Researcher: The target is the antibiotic biosynthesis monooxygenase domain protein from Leadbettera azotonutricia: MKPCSCLLYLFSMLIRYNTAITLIRKDYMVKVIATNYLNPDKAKDAEPIFRELIAATRKEKGCIEYRLFKKNGEPGVYVFIEEWESQPILDKHMASEHFTRLIPQIDKFKIKDMGVQILEEFK

The starting binder is a nanobody, numbered sequentially along its chain: QVQLVESGGGLVQAGGSLRLSCAASGFISSSAVLRWYRQAPGKEREWVAAITRRDGSAYYADSVKGRFTISRDNAKNTVYLQMNSLKPEDTAVYYCNVFQLTRANRLKSYWGQGTQVTVSA

Modeller: All structures and changes in binding here are predictions, not measurements.

Researcher: Is replacing the binder's arginine 54 with asparagine, along with arginine 106 to glutamate, likely to harm binding?

Modeller: Yes, it is likely very harmful. In CDR2, Arg54's salt bridge to the target's Asp91 becomes a neutral hydrogen bond. In CDR3, position 106 escapes a like charge, target Lys112, but meets another, Asp113, and loses its hydrogen bond to that residue's backbone. Either replacement could be responsible, and the starting design remains the incumbent.

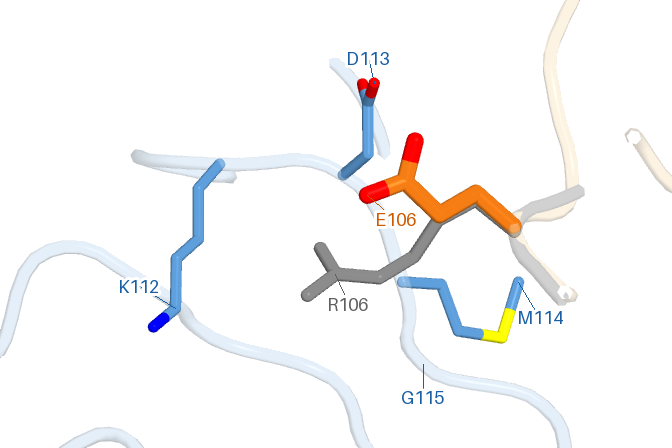
Arginine 106 to glutamate near target Lys112 and Asp113, with the old side chain gray, the new one orange and target residues blue. Dashes in these pictures mark polar contacts in a single prediction; a bond that most other predictions lack is treated as absent in the text.

Researcher: Tell me if tyrosine 59 to glycine compromises binding.

Modeller: Yes, predicted binding is compromised. This CDR2 ring rests against the target's Ala95 and Ser96, whereas glycine makes no lasting contact. The binder's Asp55 also loses its salt bridge to target Lys92. Removing the side chain probably uncovers that patch and loosens the loop, so Tyr59 stays.

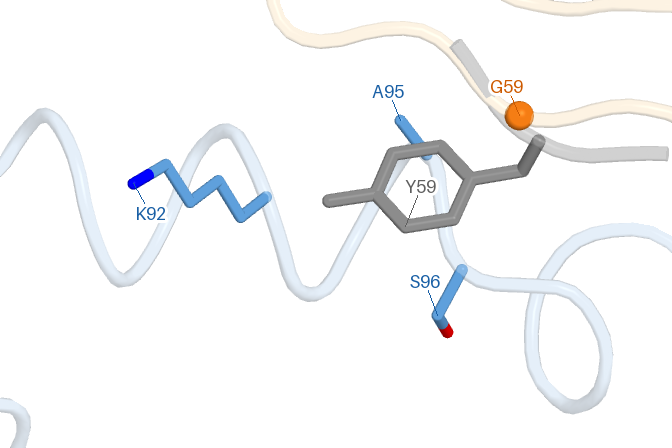
Tyrosine 59 to glycine, with target Lys92, Ala95 and Ser96.

Researcher: State whether leucine 101 to glutamate, with alanine 104 to glutamate, is favourable or unfavourable.

Modeller: Favourable in the prediction, and this variant becomes the incumbent. Both sites are in CDR3. Glu101 lies against the target's Val116 as leucine did, and position 104 has no stable target contact before or after. The contacts don't explain the gain, and neither replacement can take the credit alone.

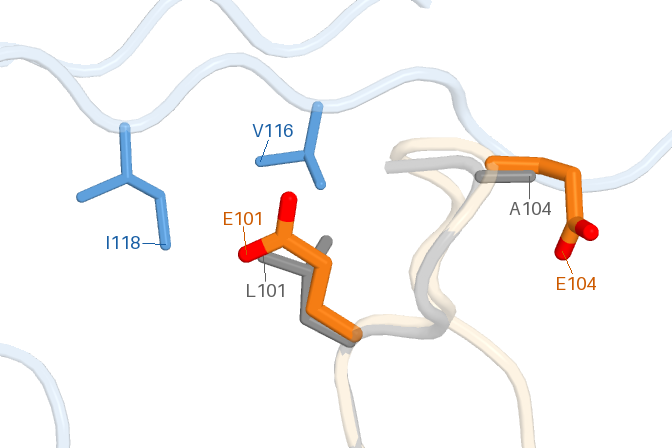
Leucine 101 to glutamate and alanine 104 to glutamate, with target Val116 and Ile118.

Researcher: Should I expect leucine 34 to methionine, plus arginine 106 to glutamate, to leave binding intact or change it?

Modeller: Expect it to stay intact, so the incumbent stands. Position 34, in CDR1, makes no lasting target contact either way. Glu106 again loses the hydrogen bond and sits against the target's like-charged Asp113. Its being tolerated here suggests that the earlier large loss came mainly from position 54.

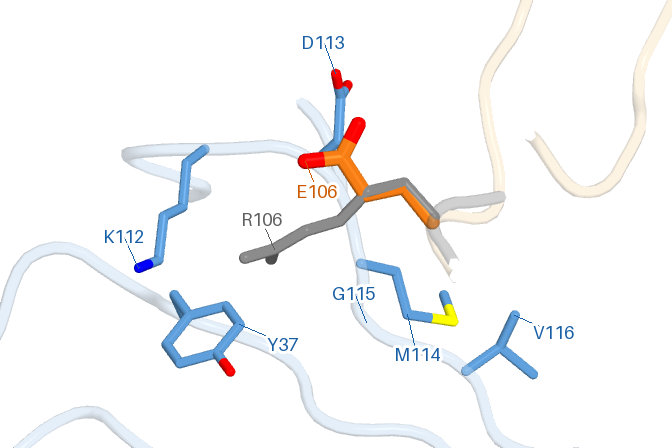
Arginine 106 to glutamate, with target Lys112, Asp113 and Met114.

Researcher: Verdict on serine 31 to threonine with threonine 52 to aspartate?

Modeller: Predicted to be severely detrimental, and neither is kept. In the incumbent, CDR1's Ser31 hydrogen-bonds to the target's Gln87, and CDR2's Thr52 fits against its Asp91 and Lys92. The variant cannot be placed reliably on the target, so its contacts are unknown. An aspartate beside Asp91 might be repelled, but that is conjecture.

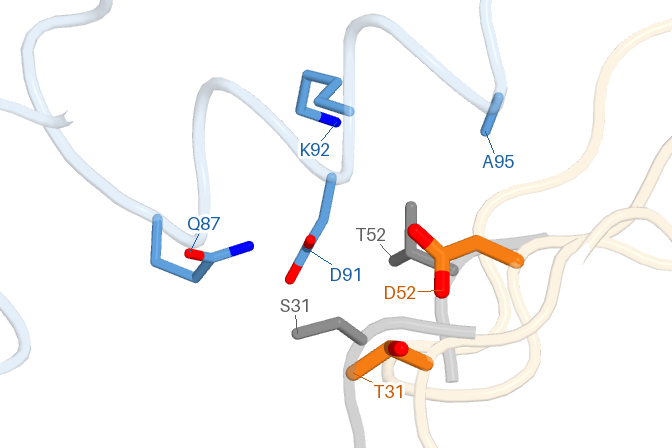
Threonine 52 to aspartate and serine 31 to threonine, with target Gln87, Asp91 and Lys92.

Researcher: If arginine 35 to leucine went into the binder, would the complex be more or less stable?

Modeller: About equally stable, as modelled. Both side chains reach from CDR1 to touch the target's Thr100, so arginine's charge seems dispensable here. With nothing gained, the incumbent keeps Arg35.

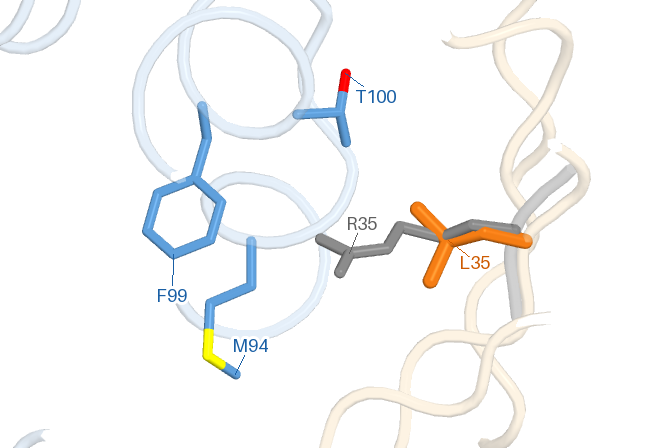
Arginine 35 to leucine, with target Met94, Phe99 and Thr100.

Researcher: Is valine 33 to proline, with leucine 107 to isoleucine, likely to be harmful?

Modeller: Yes, a large loss is predicted, and both are dropped. Pro33 in CDR1 retains valine's contacts with target Met94 and Ala95. Ile107 in CDR3 keeps the backbone hydrogen bond to target Met114 but no longer reaches Met94. The binder's Arg35 and Tyr37 gain contacts while Ser57 and Tyr59 lose some. Proline's rigidity or isoleucine's branching near the backbone may shift the fit.

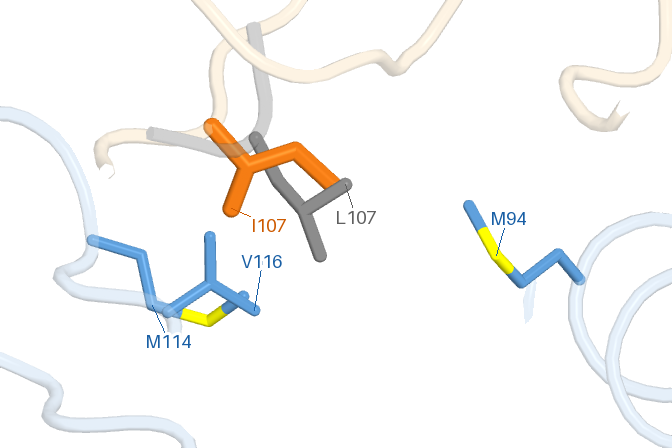
Leucine 107 to isoleucine, with target Met94, Met114 and Val116.

Researcher: Tell me if alanine 50 to proline compromises binding.

Modeller: It doesn't; it strengthens predicted binding, giving a new incumbent. Alanine at this CDR2 position touches the target's Ala95, while proline reaches Thr100 too. The binder's Trp47 and Lys108 gain contacts with target Arg101 and Asp113 respectively, though its Arg35 and Tyr59 lose some contact. The ring plausibly fills a small gap against the target's helices.

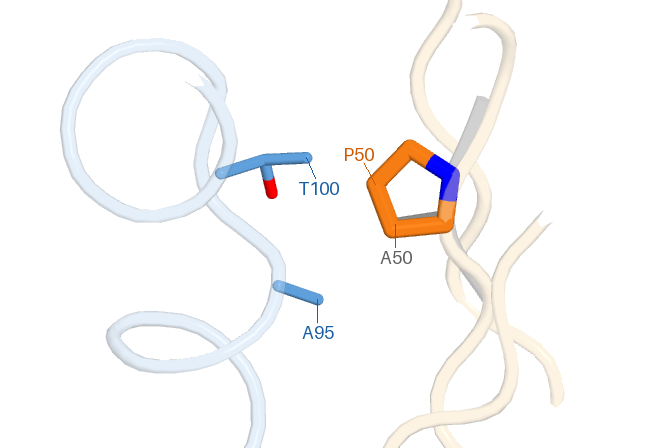
Alanine 50 to proline, with target Ala95 and Thr100.

Researcher: Is arginine 35 to valine, together with phenylalanine 99 to leucine, favourable or unfavourable?

Modeller: Strongly unfavourable by prediction, so the incumbent holds. Position 35 only grazes the target either way. The binder's Phe99, in CDR3, meets the target's Met94 and Phe99, whereas leucine reaches only the latter. Despite some new contacts, the binder also loses Ser31's hydrogen bond to target Gln87 and Glu44's salt bridge to target Lys108. Two smaller side chains may leave this hydrophobic patch underfilled.

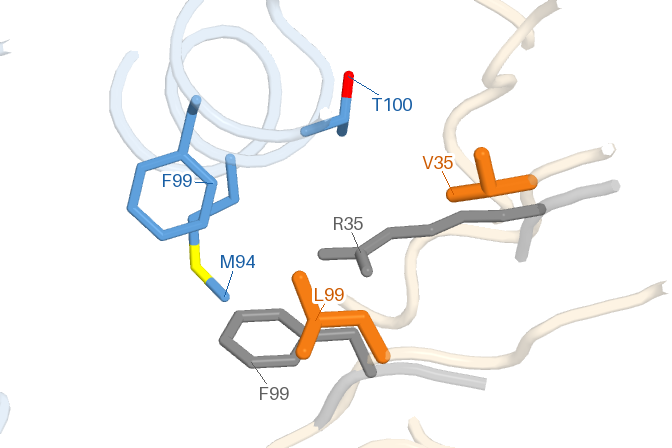
Phenylalanine 99 to leucine and arginine 35 to valine, with target Met94, Phe99 and Thr100.

Researcher: Should I expect tyrosine 59 to phenylalanine, with asparagine 105 to serine, to change binding?

Modeller: No, expect it to remain intact, with no change of incumbent. Phe59 covers the target's Ala95 and adds Ser96. In CDR3, position 105 hydrogen-bonds to target Val116 backbone to backbone, which serine can do as readily as asparagine.

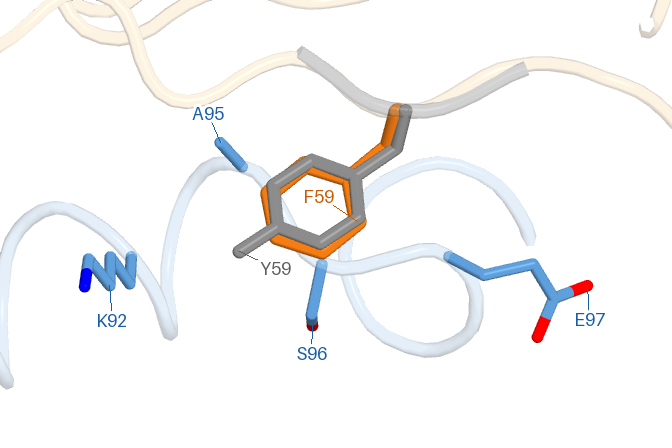
Tyrosine 59 to phenylalanine, with target Ala95, Ser96 and Glu97.

Researcher: Verdict on proline 50 to alanine with arginine 54 to glutamate?

Modeller: Highly detrimental in the model, and both are discarded. Restoring alanine gives up the contact with target Thr100, undoing an earlier gain. Arg54 lies against the target's Pro88 and pairs with Asp91, but glutamate holds neither, probably because Asp91 repels it.

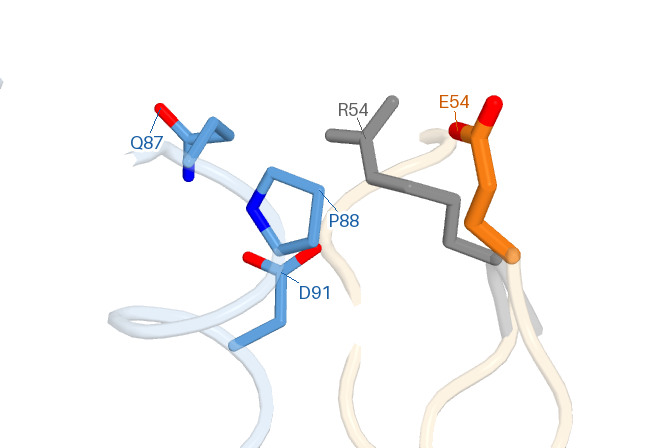
Arginine 54 to glutamate, with target Gln87, Pro88 and Asp91.

Researcher: With tyrosine 59 to valine and phenylalanine 99 to tyrosine, would the complex be more or less stable?

Modeller: Its computed stability is about the same, so the incumbent stays. Val59 touches the target's Glu97 instead of Ala95, suggesting that this position needs some side chain but not necessarily a ring. Tyr99 keeps the aromatic contact with the target's Phe99 while losing Met94, so that loss alone seems unlikely to explain the result with leucine.

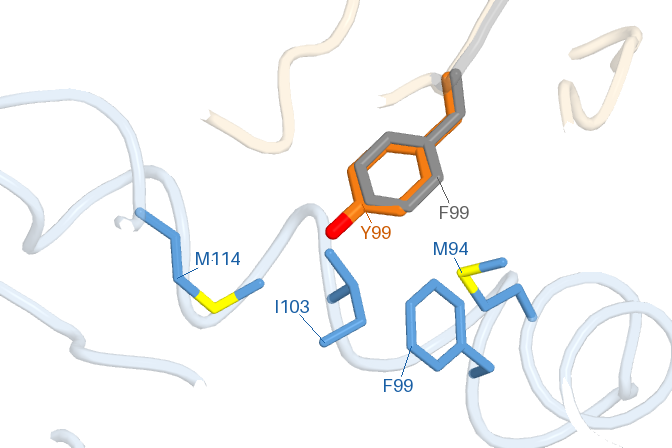
Phenylalanine 99 to tyrosine, with target Met94, Phe99, Ile103 and Met114.

Researcher: Is serine 30 to aspartate, with leucine 107 to methionine, likely to be harmful?

Modeller: No, it is likely beneficial, and this variant becomes the incumbent. Position 30, in CDR1, only brushes the target's Asp91 before and after. Met107 preserves the backbone hydrogen bond to target Met114 and the contacts with Met114 and Val116, but loses Met94, as isoleucine did. A flexible, unbranched chain may suit this spot, though the contacts show no clear reason for the gain or which replacement supplies it.

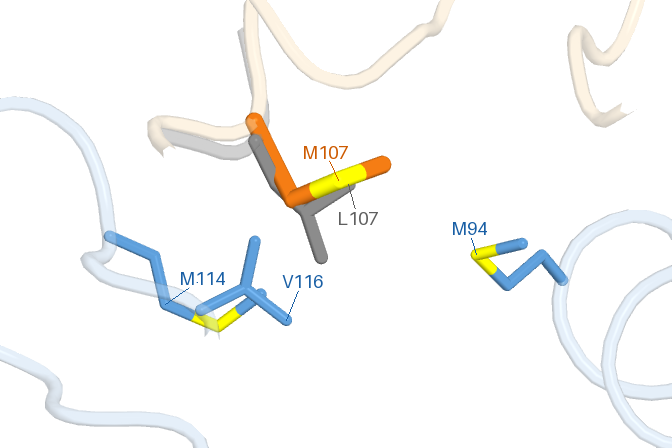
Leucine 107 to methionine, with target Met94, Met114 and Val116.

Researcher: Tell me if arginine 54 to threonine compromises binding.

Modeller: Yes, modelled binding weakens, so Arg54 stays. Threonine only skims the target's Lys26 and Asp91, giving up the salt bridge and the Pro88 contact. The binder's Ser31 also loses its hydrogen bonds to target Gln87 and Asp91, and new contacts from framework Tyr37 don't compensate. As a lone replacement, this shows directly that the prediction depends on the arginine.

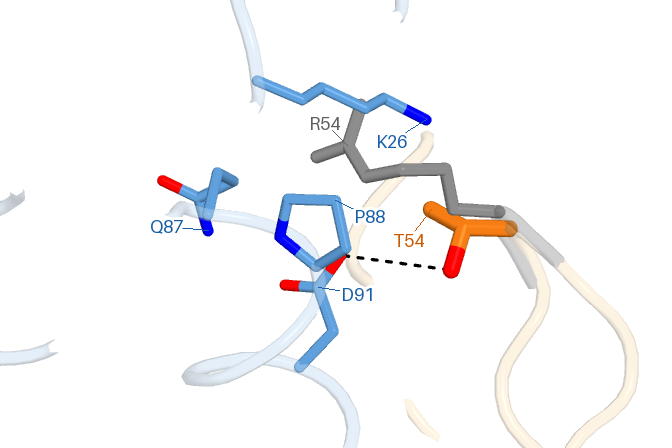
Arginine 54 to threonine, with target Lys26, Pro88 and Asp91.

Researcher: State whether arginine 35 to leucine, with arginine 54 to histidine, is favourable or unfavourable.

Modeller: The prediction is very unfavourable, and the incumbent remains. Leu35 sits against the target's Thr100 and was neutral alone, which points to position 54. Histidine, shorter and mostly uncharged, makes only glancing contact with target Pro88 and Asp91. The binder's Glu44 loses its salt bridge as well.

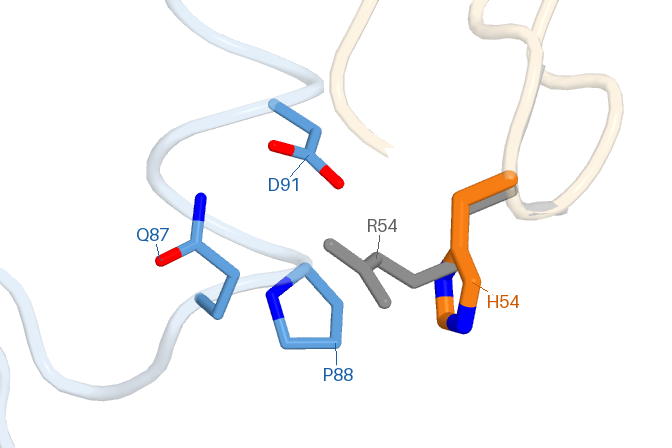
Arginine 54 to histidine, with target Gln87, Pro88 and Asp91.

Researcher: Should I expect arginine 106 to histidine to leave binding intact or change it?

Modeller: Expect it to be intact, and the replacement isn't carried forward. Histidine avoids the like charge near the target's Lys112 and lies along Asp113, Met114 and Gly115, but gives up the hydrogen bond to Asp113's backbone. These effects may roughly cancel.

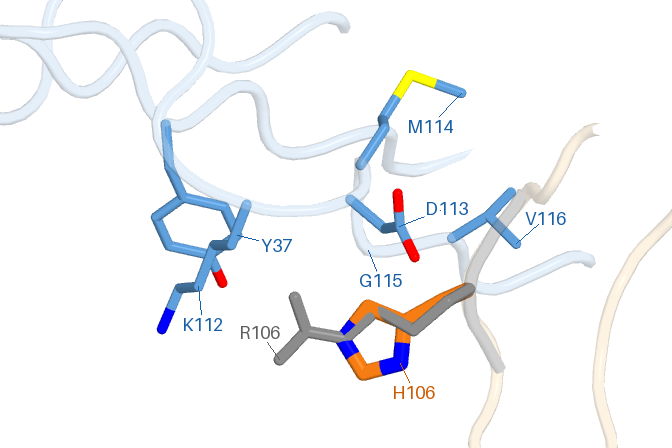
Arginine 106 to histidine, with target Lys112, Asp113, Met114 and Gly115.

Researcher: Verdict on tyrosine 59 to phenylalanine by itself?

Modeller: Predicted to be neutral, so Tyr59 stays. The ring still covers the target's Ala95 and adds Ser96, and the hydroxyl appears to contribute little.

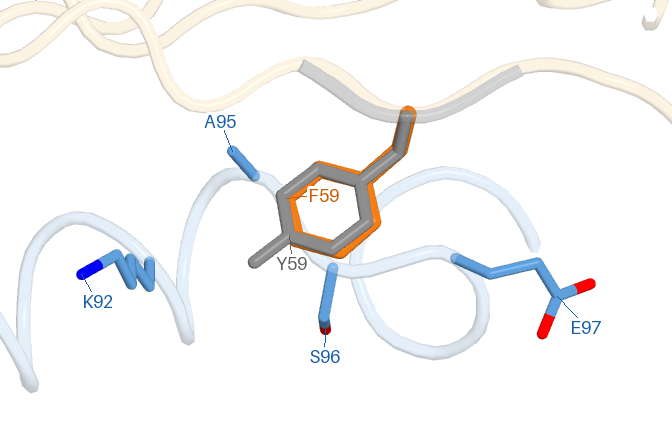
Tyrosine 59 to phenylalanine, with target Lys92, Ala95 and Ser96.

Researcher: Which design is best overall?

Modeller: The one carrying Asp30, Pro50, Glu101, Glu104 and Met107. It is predicted to bind far better than the start, with a confidently modelled interface: QVQLVESGGGLVQAGGSLRLSCAASGFISDSAVLRWYRQAPGKEREWVAPITRRDGSAYYADSVKGRFTISRDNAKNTVYLQMNSLKPEDTAVYYCNVFQETRENRMKSYWGQGTQVTVSA

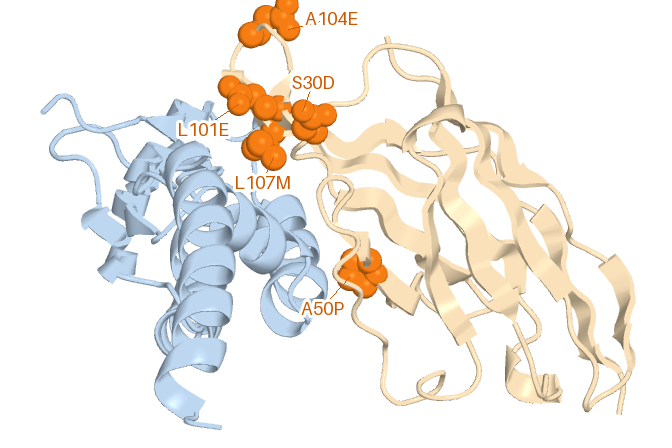
The final complex, with the target pale blue, the binder pale orange and side chains that differ from the start as orange spheres.

Researcher: What does this target want from a binder?

Modeller: The predictions favour a long, positive side chain at binder position 54 to pair with the target's Asp91. They also favour compact residues against the target's helices: Pro50 on Ala95 and Thr100, with Val33, Ser31 and Thr52 retained. The binder's Trp47 adds helical contact, and its Glu44 and Asp55 pair with target Lys108 and Lys92, though none of these three is tested.

In CDR3, the favoured arrangement has an aromatic ring at 99 against the target's Phe99, and backbone hydrogen bonds from 105 and 107 to target Val116 and Met114. Glutamates at 101 and 104 help as a pair, as does Met107 with Asp30. Binder positions 35, 59 and 106 allow some variety.

The predictions argue against glycine at 59 and short, neutral or acidic residues at 54. They also disfavour three combinations whose members remain unseparated: Thr31 with Asp52, Pro33 with Ile107, and Val35 with Leu99.